# A nanobody against a ubiquitin-like domain from Eubacteriales

The binder covers a patch made of two strands, a helix and nearby loops on the target, a ubiquitin-like domain-containing protein from Eubacteriales. This surface mixes acidic and polar side chains with nonpolar ones.

Target sequence: MKKIIITIVKKSRDESEEIRCDIEVPTEVRTDTLTKDIVQTLEGYCKKPMKADGGTGLYLCRREKALEPEKTFAENEVRNGDIILITEN

Starting nanobody (VHH): EVQLVESGGGLVQAGESLRLSCAASGSIGDPKNYGWYRQPPGKQREGVAAITPVGVTFYAESVKGRFAISKANAKNTVYLQMNSLRPEDTAVYYCKVRTKGGIYWGQGTQVTVSS

Co-folded model of the target and the binder:
């Protein structure tokens, strides 16, 4: 399975704190599935719980665009080295 | 009930490699992630690597490029390949599996890296 490295970022509500880490992700998996896996795993690495429901999405900084959840990272044109923000409703 | 058994630890020289295995007894059910943690002497347990069912991997900055996590679903086994080992990698290494029903930990395996 083809993988790329991206930087995943989650900021606190007041933006005073952030979680930032590089992760390897498969490019041929739907974004909604990847989001659930990422959020669930980061919960174990950070002190604050995160939600993986319909109010959670991914934002691609380079393209200034939310990722379409039904598309893969490849279809969303995510590239190695991209910065992806976790967004919450 | 799931029990996790780590193996592959030992004493090695700096620069050498070890491969840790974590075998699950029984059915894991619906795993959410698999991970390796370590506890260096006199320090708190810290995360080393994690892998998700679809293959997303996380690594601590201190091990990137040297360690690789993998899984063999047919064998209910998670591996940690540790290359270019350093004395600061000395620790008890623990396997962890997160499921919807809870978190399971292994008993740990000692890794000691001498200079």
């Amino acid at each position: 399975m083809k993988k790329i490295i991206i930087t995943i970022v989650k900021k606190s509500r007041d933006e005073s704190e952030e979680i930032r880490c590089d992760i390897e992700v498969p490019t041929e998996v739907r974004t909604d599935t990847l989001t659930k896996d990422i959020v669930q795993t980061l919960e174990g690495y950070c002190k604050k719980p995160m939600k993986a429901d319909g109010g959670t999405g991914l934002y691609l900084c380079r393209r200034e665009k939310a990722l379409e959840p039904e598309k893969t990272f490849a279809e969303n044109e995510v590239r190695n080295g991209d910065i992806i923000l976790i967004t919450e409703n | 009930e799931v029990q996790l058994v780590e193996s592959g630890g030992g004493l090695v020289q700096a620069g050498e490699s070890l491969r840790l295995s974590c075998a699950a007894s029984g059915s894991i059910g619906d795993p959410k992630n698999y991970g390796w943690y370590r506890q260096p002497p006199g320090k708190q347990r810290e995360g080393v690597a994690a892998i998700t069912p679809v293959g997303v991997t996380f690594y601590a900055e201190s091990v990137k490029g040297r360690f690789a996590i993998s899984k063999a679903n047919a064998k209910n086994t998670v591996y940690l390949q540790m290359n270019s080992l350093r004395p600061e990698d000395t620790a008890v290494y623990y396997c962890k599996v997160r499921t919807k029903g809870g978190i399971y930990w292994g008993q740990g395996t000692q890794v000691t890296v001498s200079s």

All structures and outcomes here come from prediction, and no affinity has been measured. Residues are numbered sequentially along each chain, without an antibody numbering scheme.

In the starting model, the binder's CDR2 loop lies along the target strand carrying Ile23 and Glu24 and reaches target Asp37 on the helix. CDR1 meets target Gln40 and Thr41, and framework Lys64 forms a salt bridge with target Asp22. Every replacement is made in the binder, and each design is compared with its parent, the best design so far.

## 1. Thr52→Ser/Ile103→Phe

Put simply, Thr52→Ser/Ile103→Phe is predicted to make the binder hold the target more tightly. In CDR2, serine gives up threonine's methyl group but keeps both the hydrogen bond and the packing with target Asp37. Position 103, in CDR3, has no lasting target contact in either form, and binder Phe58 loses touch with target Thr41. These contacts do not explain the gain, and neither replacement can be credited alone. This design becomes the parent.

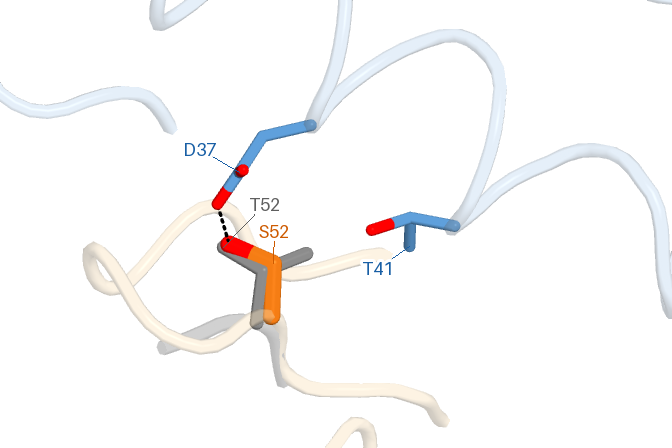
Thr52→Ser beside target Asp37 and Thr41, with the old side chain in gray, the new one in orange and target residues in blue. Dashes in these pictures mark polar contacts in a single prediction; the discussion ignores those that don't recur across predictions.

## 2. Val54→Glu/Val56→Lys

With Val54→Glu/Val56→Lys in place, the binder is predicted to fall far short of the parent. No reliable binding arrangement emerges. In the parent, these CDR2 valines rest against the target, Val54 on Val29 and Asp37, and Val56 on Ile23, Val25 and Ile38. Burying lysine among nonpolar groups is probably costly, and glutamate may be repelled by target Asp37.

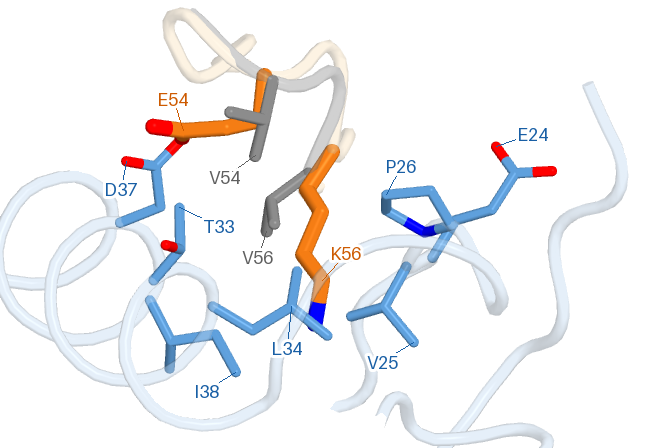
Val54→Glu/Val56→Lys, laid onto the parent's pose, near target Val25, Asp37 and Ile38.

## 3. Thr57→Ile

Thr57→Ile is expected to benefit binding relative to the parent. The backbone of this CDR2 residue keeps its hydrogen bond to the backbone of target Glu24, while the side chain trades a hydrogen bond with that glutamate for packing against it. Both side chains are β-branched and suit an extended backbone, so the gain plausibly comes from isoleucine covering the glutamate's nonpolar stem. This design becomes the parent.

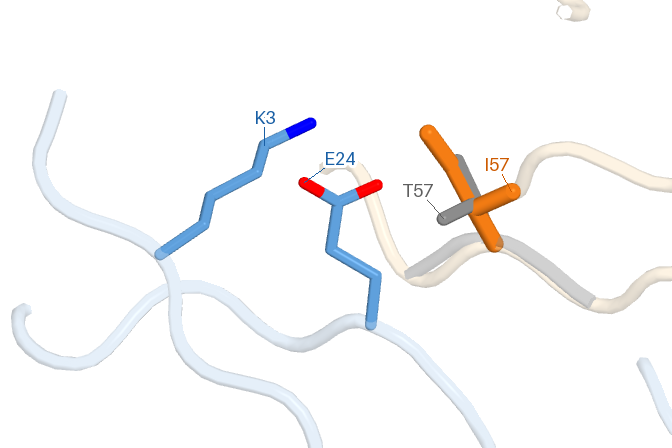
Thr57→Ile with target Lys3 and Glu24.

## 4. Ala50→Phe/Arg98→His

Upon Ala50→Phe/Arg98→His, the complex is predicted to form far less readily. Ala50, in CDR2, sits against target Tyr45, and phenylalanine extends the contact to target Gly44. However, binder Tyr37 loses its packing with that tyrosine, binder Asn33 its hydrogen bond to target Thr41, and binder Val56 its contact with target Ile23. The ring may crowd its neighbours. In CDR3, histidine also gives up arginine's faint contact with target Gln40 and Glu43.

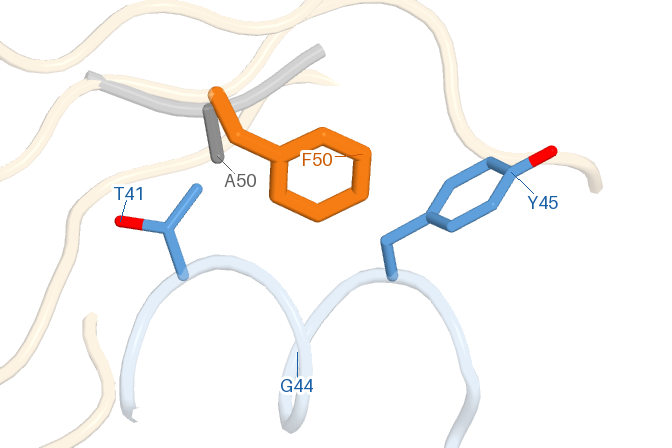
Ala50→Phe with target Thr41, Gly44 and Tyr45.

## 5. Ala50→Tyr/Pro53→Leu

The Ala50→Tyr/Pro53→Leu change seems, in the model, to hurt badly. The new tyrosine meets target Thr41 and Tyr45, but binder Asn33 and Tyr37 again lose their respective holds on these residues, and binder Val54 leaves target Val29. Leu53 only grazes target Asp37, as proline did. The repeated losses suggest crowding at position 50, though removing proline may also loosen CDR2.

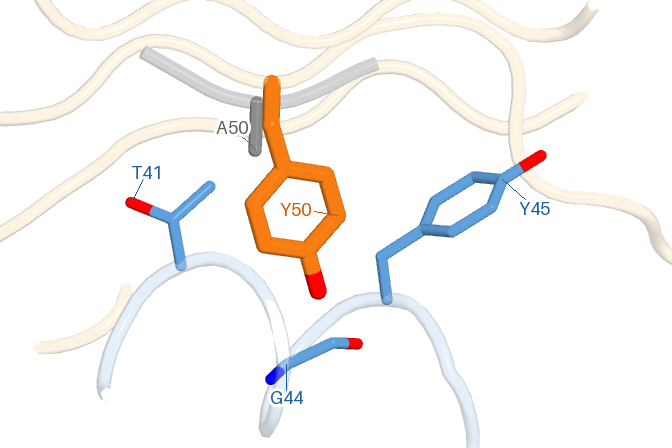
Ala50→Tyr with target Thr41, Gly44 and Tyr45.

## 6. Ser52→His/Val56→Leu

For the Ser52→His/Val56→Leu mutant, predicted binding is greatly diminished. The model cannot place the binder with any certainty. In the parent, Ser52 hydrogen-bonds to target Asp37, and Val56 fits against target Ile23, Val25 and Ile38. Leucine preserves the nonpolar character, but both replacements add bulk, and either might disturb the fit against the helix.

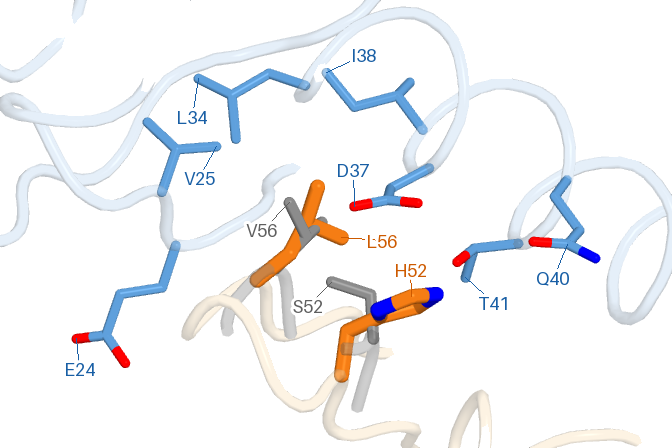
Ser52→His/Val56→Leu near target Val25, Asp37, Ile38 and Thr41.

## 7. Ser52→Ala/Pro53→Thr

In short, Ser52→Ala/Pro53→Thr is predicted to make the binder grip much less tightly. Alanine still touches target Asp37 but has no hydroxyl to bond with its carboxylate, and binder Asn33 loses its hydrogen bond to target Thr41. Thr53 remains as marginal a contact as proline. The missing hydroxyl is a plausible cause, although the loss of proline's rigidity cannot be excluded.

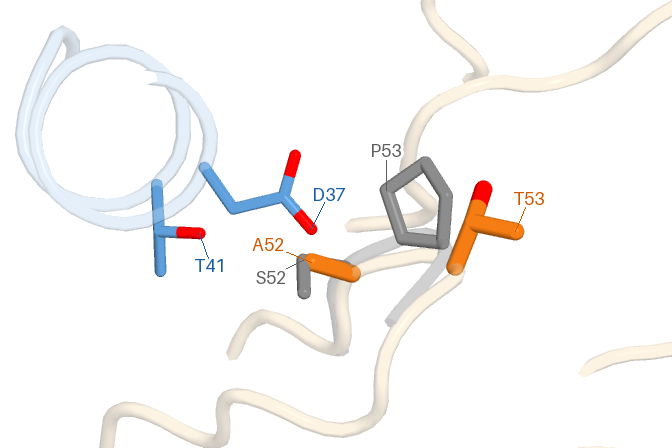
Ser52→Ala/Pro53→Thr with target Asp37 and Thr41.

## 8. Val54→Leu/Val56→Ser

With Val54→Leu/Val56→Ser in place, the binder is predicted to outperform the parent. Leu54 lies against target Asp37, without valine's backbone hydrogen bond to it or its contact with target Val29. Ser56 keeps touching target Ile23, gives up Val25 and Ile38, and adds a hydrogen bond to Asp37.

Nearby contacts shift as well. Binder Lys32 and Arg98 settle against target Gln40 and Glu43, and binder Asn33 switches its hydrogen bond from target Thr41 to the backbone of Gln40. Binder Ser52 and Phe58 lose packing with target Asp37 and Ile23, respectively. A second small hydroxyl at the aspartate may be what helps, but the two replacements are not separated. This design becomes the parent.

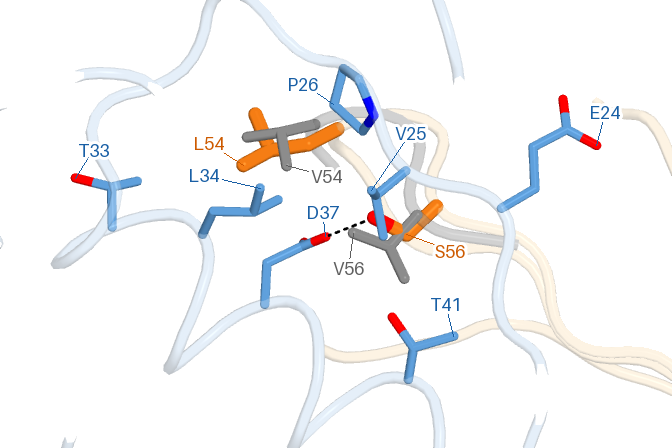
Val54→Leu/Val56→Ser near target Val25, Leu34 and Asp37.

## 9. Ala50→Pro/Ile57→Arg

Ala50→Pro/Ile57→Arg is likely, by prediction, to be detrimental to binding. Arg57 keeps isoleucine's contacts with target Glu24 and adds a salt bridge, but it also brings positive charge close to target Lys3. Pro50 adds target Thr41 to its Tyr45 contact, while binder Ser56 and Arg98 lose packing with target Ile23 and Glu43. Charge repulsion, or strain from a backbone-constraining proline, may outweigh the salt bridge.

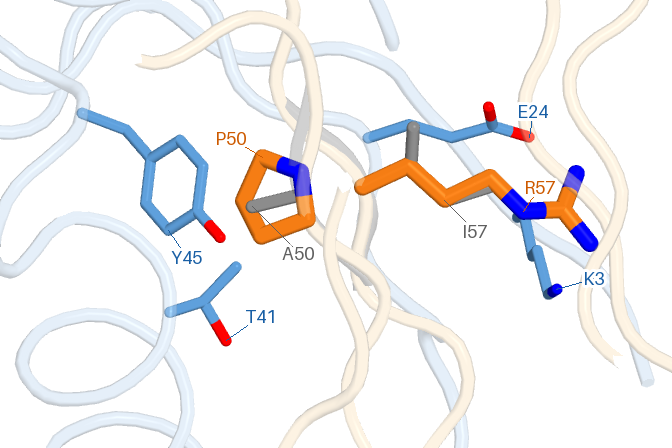
Ala50→Pro/Ile57→Arg with target Lys3, Glu24, Thr41 and Tyr45.

## 10. Ser52→Asn

Upon Ser52→Asn, the modelled complex forms far less readily. No dependable pose is found, and this time a single replacement is responsible. Asparagine can donate hydrogen bonds, but its longer, planar amide presumably cannot reproduce the geometry of serine's bond to target Asp37.

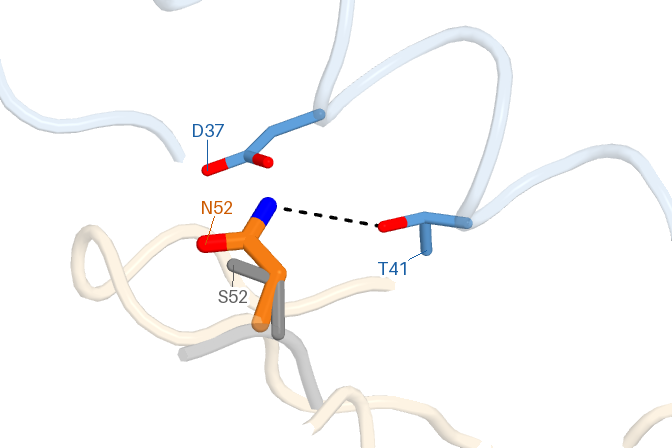
Ser52→Asn near target Asp37 and Thr41.

## 11. Lys96→Tyr

The Lys96→Tyr change appears to hurt predicted binding. At the base of CDR3, lysine only brushes target Tyr45. The new tyrosine hydrogen-bonds to it, as does the backbone of binder Ala49. These added bonds leave the decline unexplained.

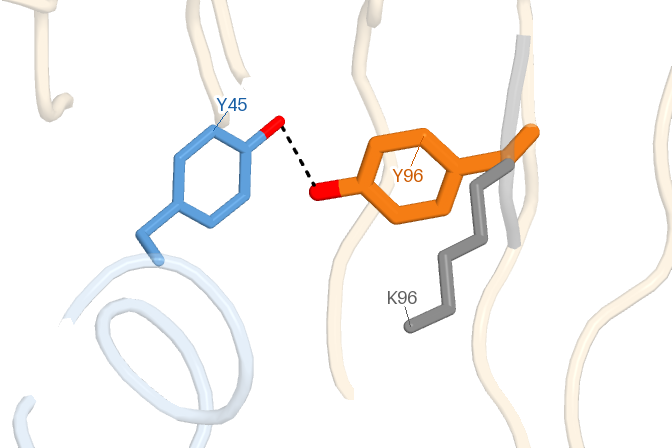
Lys96→Tyr with target Tyr45.

## 12. Asn33→Gln/Lys96→Leu

For the Asn33→Gln/Lys96→Leu mutant, predicted binding is roughly preserved. In CDR1, asparagine bonds to the backbone of target Gln40, whereas the longer glutamine also reaches the backbone of target Thr41 and Glu43 and rests on Tyr45. Leu96 stays peripheral, and the backbone of binder Trp36 gains a bond to target Tyr45. The new bonds may merely replace bonds to water. The parent is retained.

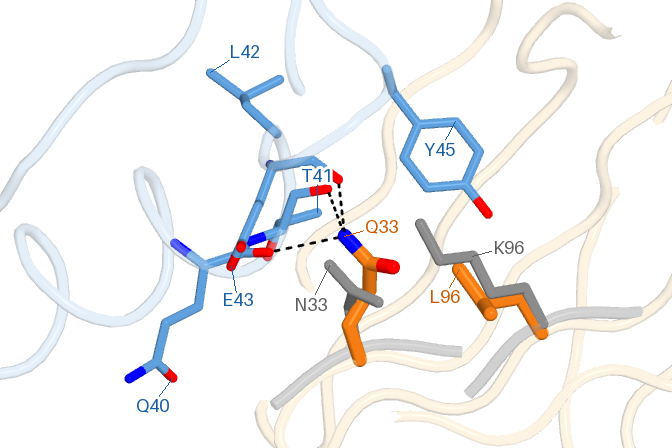
Asn33→Gln/Lys96→Leu near target Gln40, Thr41, Glu43 and Tyr45.

## 13. Ser52→Tyr

Put simply, Ser52→Tyr is expected to loosen the binder's hold. Tyrosine exchanges serine's bond to the side chain of target Asp37 for bonds to its backbone and to target Thr41, and lies against Asp37 and Gln40. Other contacts rearrange, with binder Lys32 leaving target Gln40 and binder Leu54 leaving Asp37. The decline is milder than with asparagine, so size alone is not the rule. The ring's new contacts may partly compensate for the lost bond.

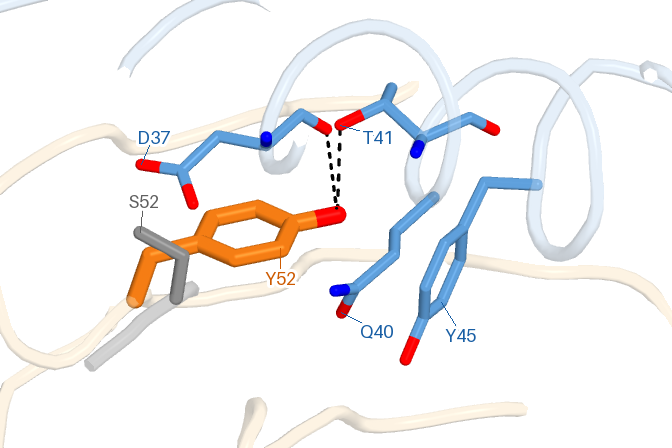
Ser52→Tyr with target Asp37, Gln40 and Thr41.

## 14. Ala50→Gln/Phe58→Tyr

With Ala50→Gln/Phe58→Tyr in place, the binder is predicted to underperform the parent. Gln50 hydrogen-bonds to target Tyr45 and the backbone of Gln40 and Thr41, but binder Lys32 and Asn33 lose their hold on Gln40. In CDR2, Tyr58 keeps phenylalanine's contacts with target Leu42 and Tyr45 but loses Cys21. Glutamine may displace CDR1, or the added hydroxyl may suit this largely nonpolar patch poorly.

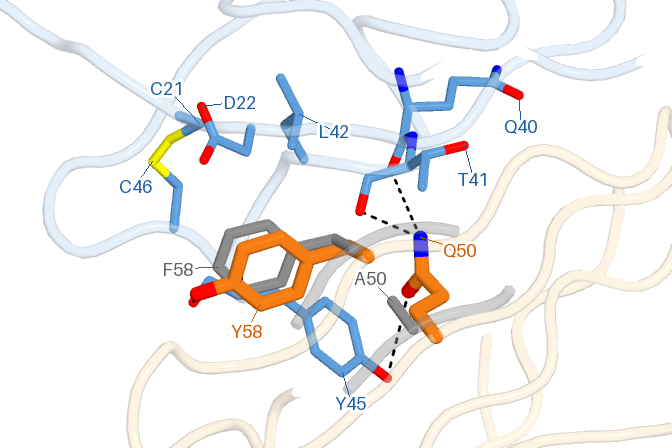
Ala50→Gln/Phe58→Tyr near target Cys21, Gln40, Thr41, Leu42 and Tyr45.

## 15. Gly55→Ala

Gly55→Ala is expected to be about neutral for binding. This CDR2 position hydrogen-bonds to target Lys3 through its backbone, which alanine does equally. The added methyl group touches target Met1 without evident benefit, and the parent is retained.

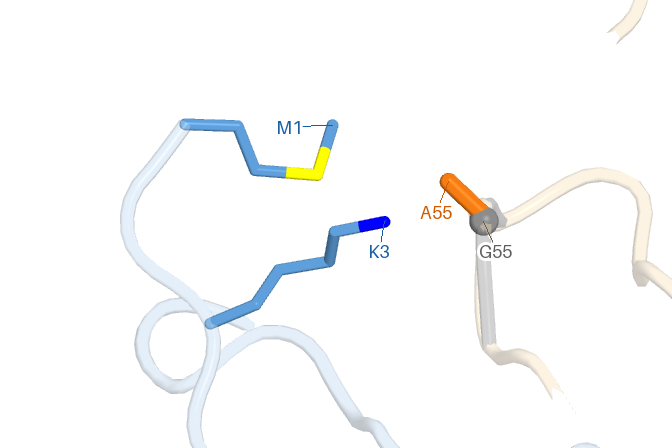
Gly55→Ala with target Met1 and Lys3.

## 16. Lys32→Arg/Asn33→Val

Upon Lys32→Arg/Asn33→Val, the complex is predicted to form about as readily. In CDR1, arginine makes lighter contact with target Gln40 than lysine does. Valine replaces asparagine's hydrogen bond with packing against target Gln40 and Thr41, and binder Arg98 loses its packing with target Glu43. This edge seems to accept either polar or nonpolar contact. The parent is retained.

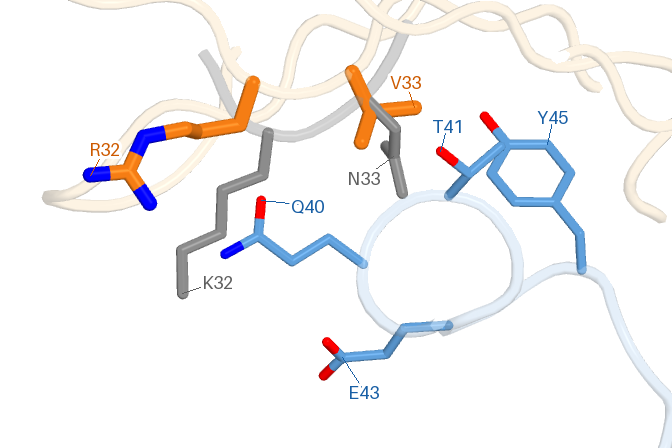
Lys32→Arg/Asn33→Val near target Gln40, Thr41 and Glu43.

## 17. Gly35→His/Gly55→Ser

The Gly35→His/Gly55→Ser change seems to do little to predicted binding. Ser55 keeps the backbone bond to target Lys3. In CDR1, His35 skims target Gln40, Thr41 and Glu43 as well as the Tyr45 that glycine brushed. Binder Ala49 and Leu54 gain contacts with target Tyr45 and Val29, perhaps offsetting those lost by binder Lys32, Asn33 and Tyr37. The parent is retained.

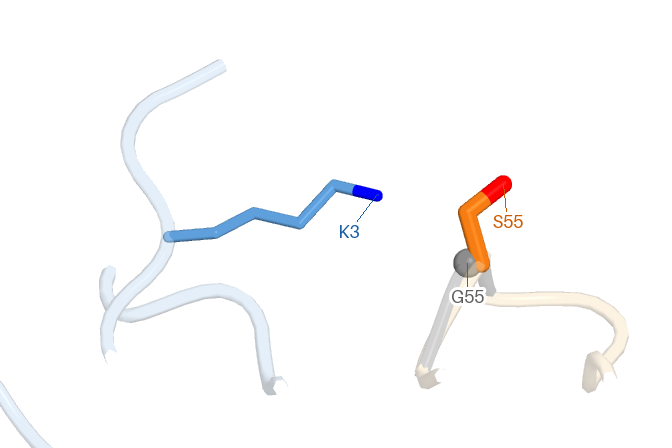
Gly55→Ser with target Lys3.

## 18. Ala50→Phe/Gly55→Asp

For the Ala50→Phe/Gly55→Asp mutant, predicted binding is diminished. Asp55 keeps the backbone bond to target Lys3 but forms no salt bridge with it. Phe50 again reaches target Gly44 and Tyr45, and binder Tyr37 again loses its packing there. Binder Ile57 and Arg98 also lose packing with target Glu24 and Glu43. Since position 55 tolerates alanine and serine, the ring is the likelier cause, though the new charge may contribute.

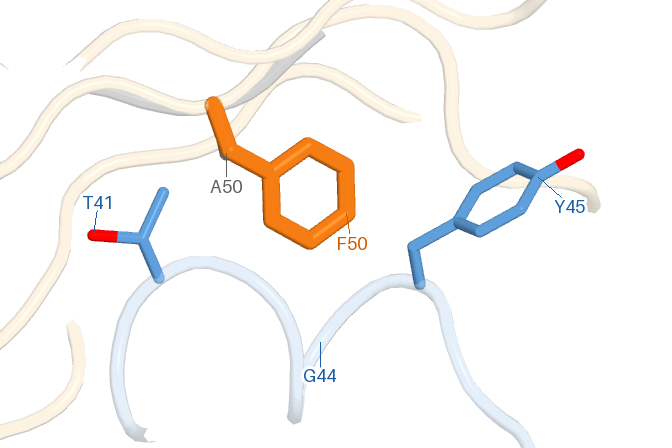
Ala50→Phe with target Thr41, Gly44 and Tyr45.

## 19. Asn33→Ser/Ser56→Ile

In short, Asn33→Ser/Ser56→Ile is predicted to weaken binding greatly. Ile56 meets target Val25, Leu34, Asp37, Ile38 and Thr41, but cannot make serine's hydrogen bond to Asp37. Ser33 touches target Thr41 and lacks asparagine's bond to the Gln40 backbone. Because valine is tolerated at position 33, suspicion falls on isoleucine, which may bury the aspartate while removing one of its partners.

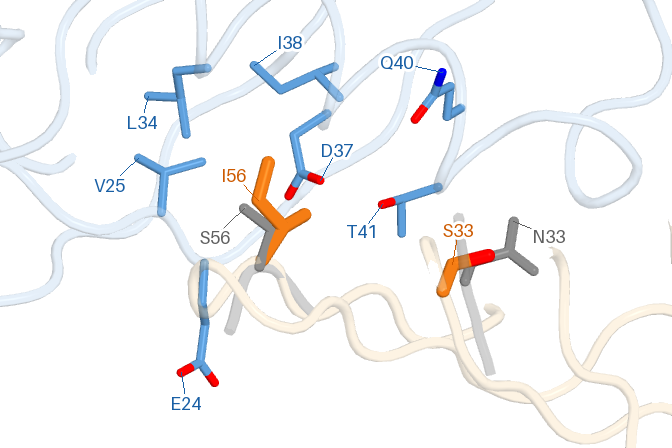
Asn33→Ser/Ser56→Ile near target Val25, Leu34, Asp37, Ile38 and Thr41.

## What the target wants from a binder

The best design overall is design 8, which carries Thr52→Ser/Val54→Leu/Val56→Ser/Thr57→Ile/Ile103→Phe. It is predicted to bind far better than the starting nanobody, and its interface is modelled with confidence.

Final sequence: EVQLVESGGGLVQAGESLRLSCAASGSIGDPKNYGWYRQPPGKQREGVAAISPLGSIFYAESVKGRFAISKANAKNTVYLQMNSLRPEDTAVYYCKVRTKGGFYWGQGTQVTVSS

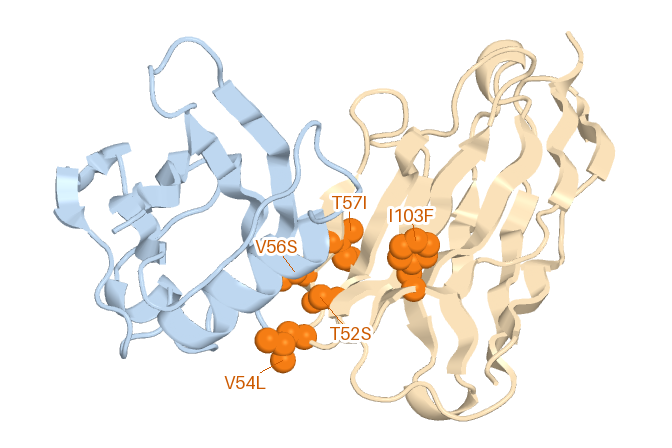
The final complex, with the target in pale blue, the binder in pale orange and side chains that differ from the start as orange spheres.

The predictions favor an interface built on CDR2. Target Asp37 is best served by small hydroxyl side chains at binder positions 52 and 56, with leucine alongside at 54. Position 57 pairs its backbone with target Glu24 and does better with isoleucine than with threonine. Position 55 bonds to target Lys3 through its backbone and accepts small, uncharged residues.

Around target Tyr45, the predictions favor keeping binder Ala50, Tyr37 and Phe58, the last also covering target Cys21 and Leu42. Binder Lys64 and Arg98 supply positive partners for target Asp22 and Glu43, although their individual worth is not established. CDR1 positions 32 and 33 are more permissive.

The predictions argue against asparagine or tyrosine at position 52 and tyrosine at 96, each unfavorable alone. They also discourage anything larger than alanine at 50, lysine, leucine or isoleucine at 56, and replacement of Pro53, though these appear only in paired replacements. On this surface, extra contacts often come at the expense of existing ones, and the predictions favor small, well-placed side chains at the centre of the interface.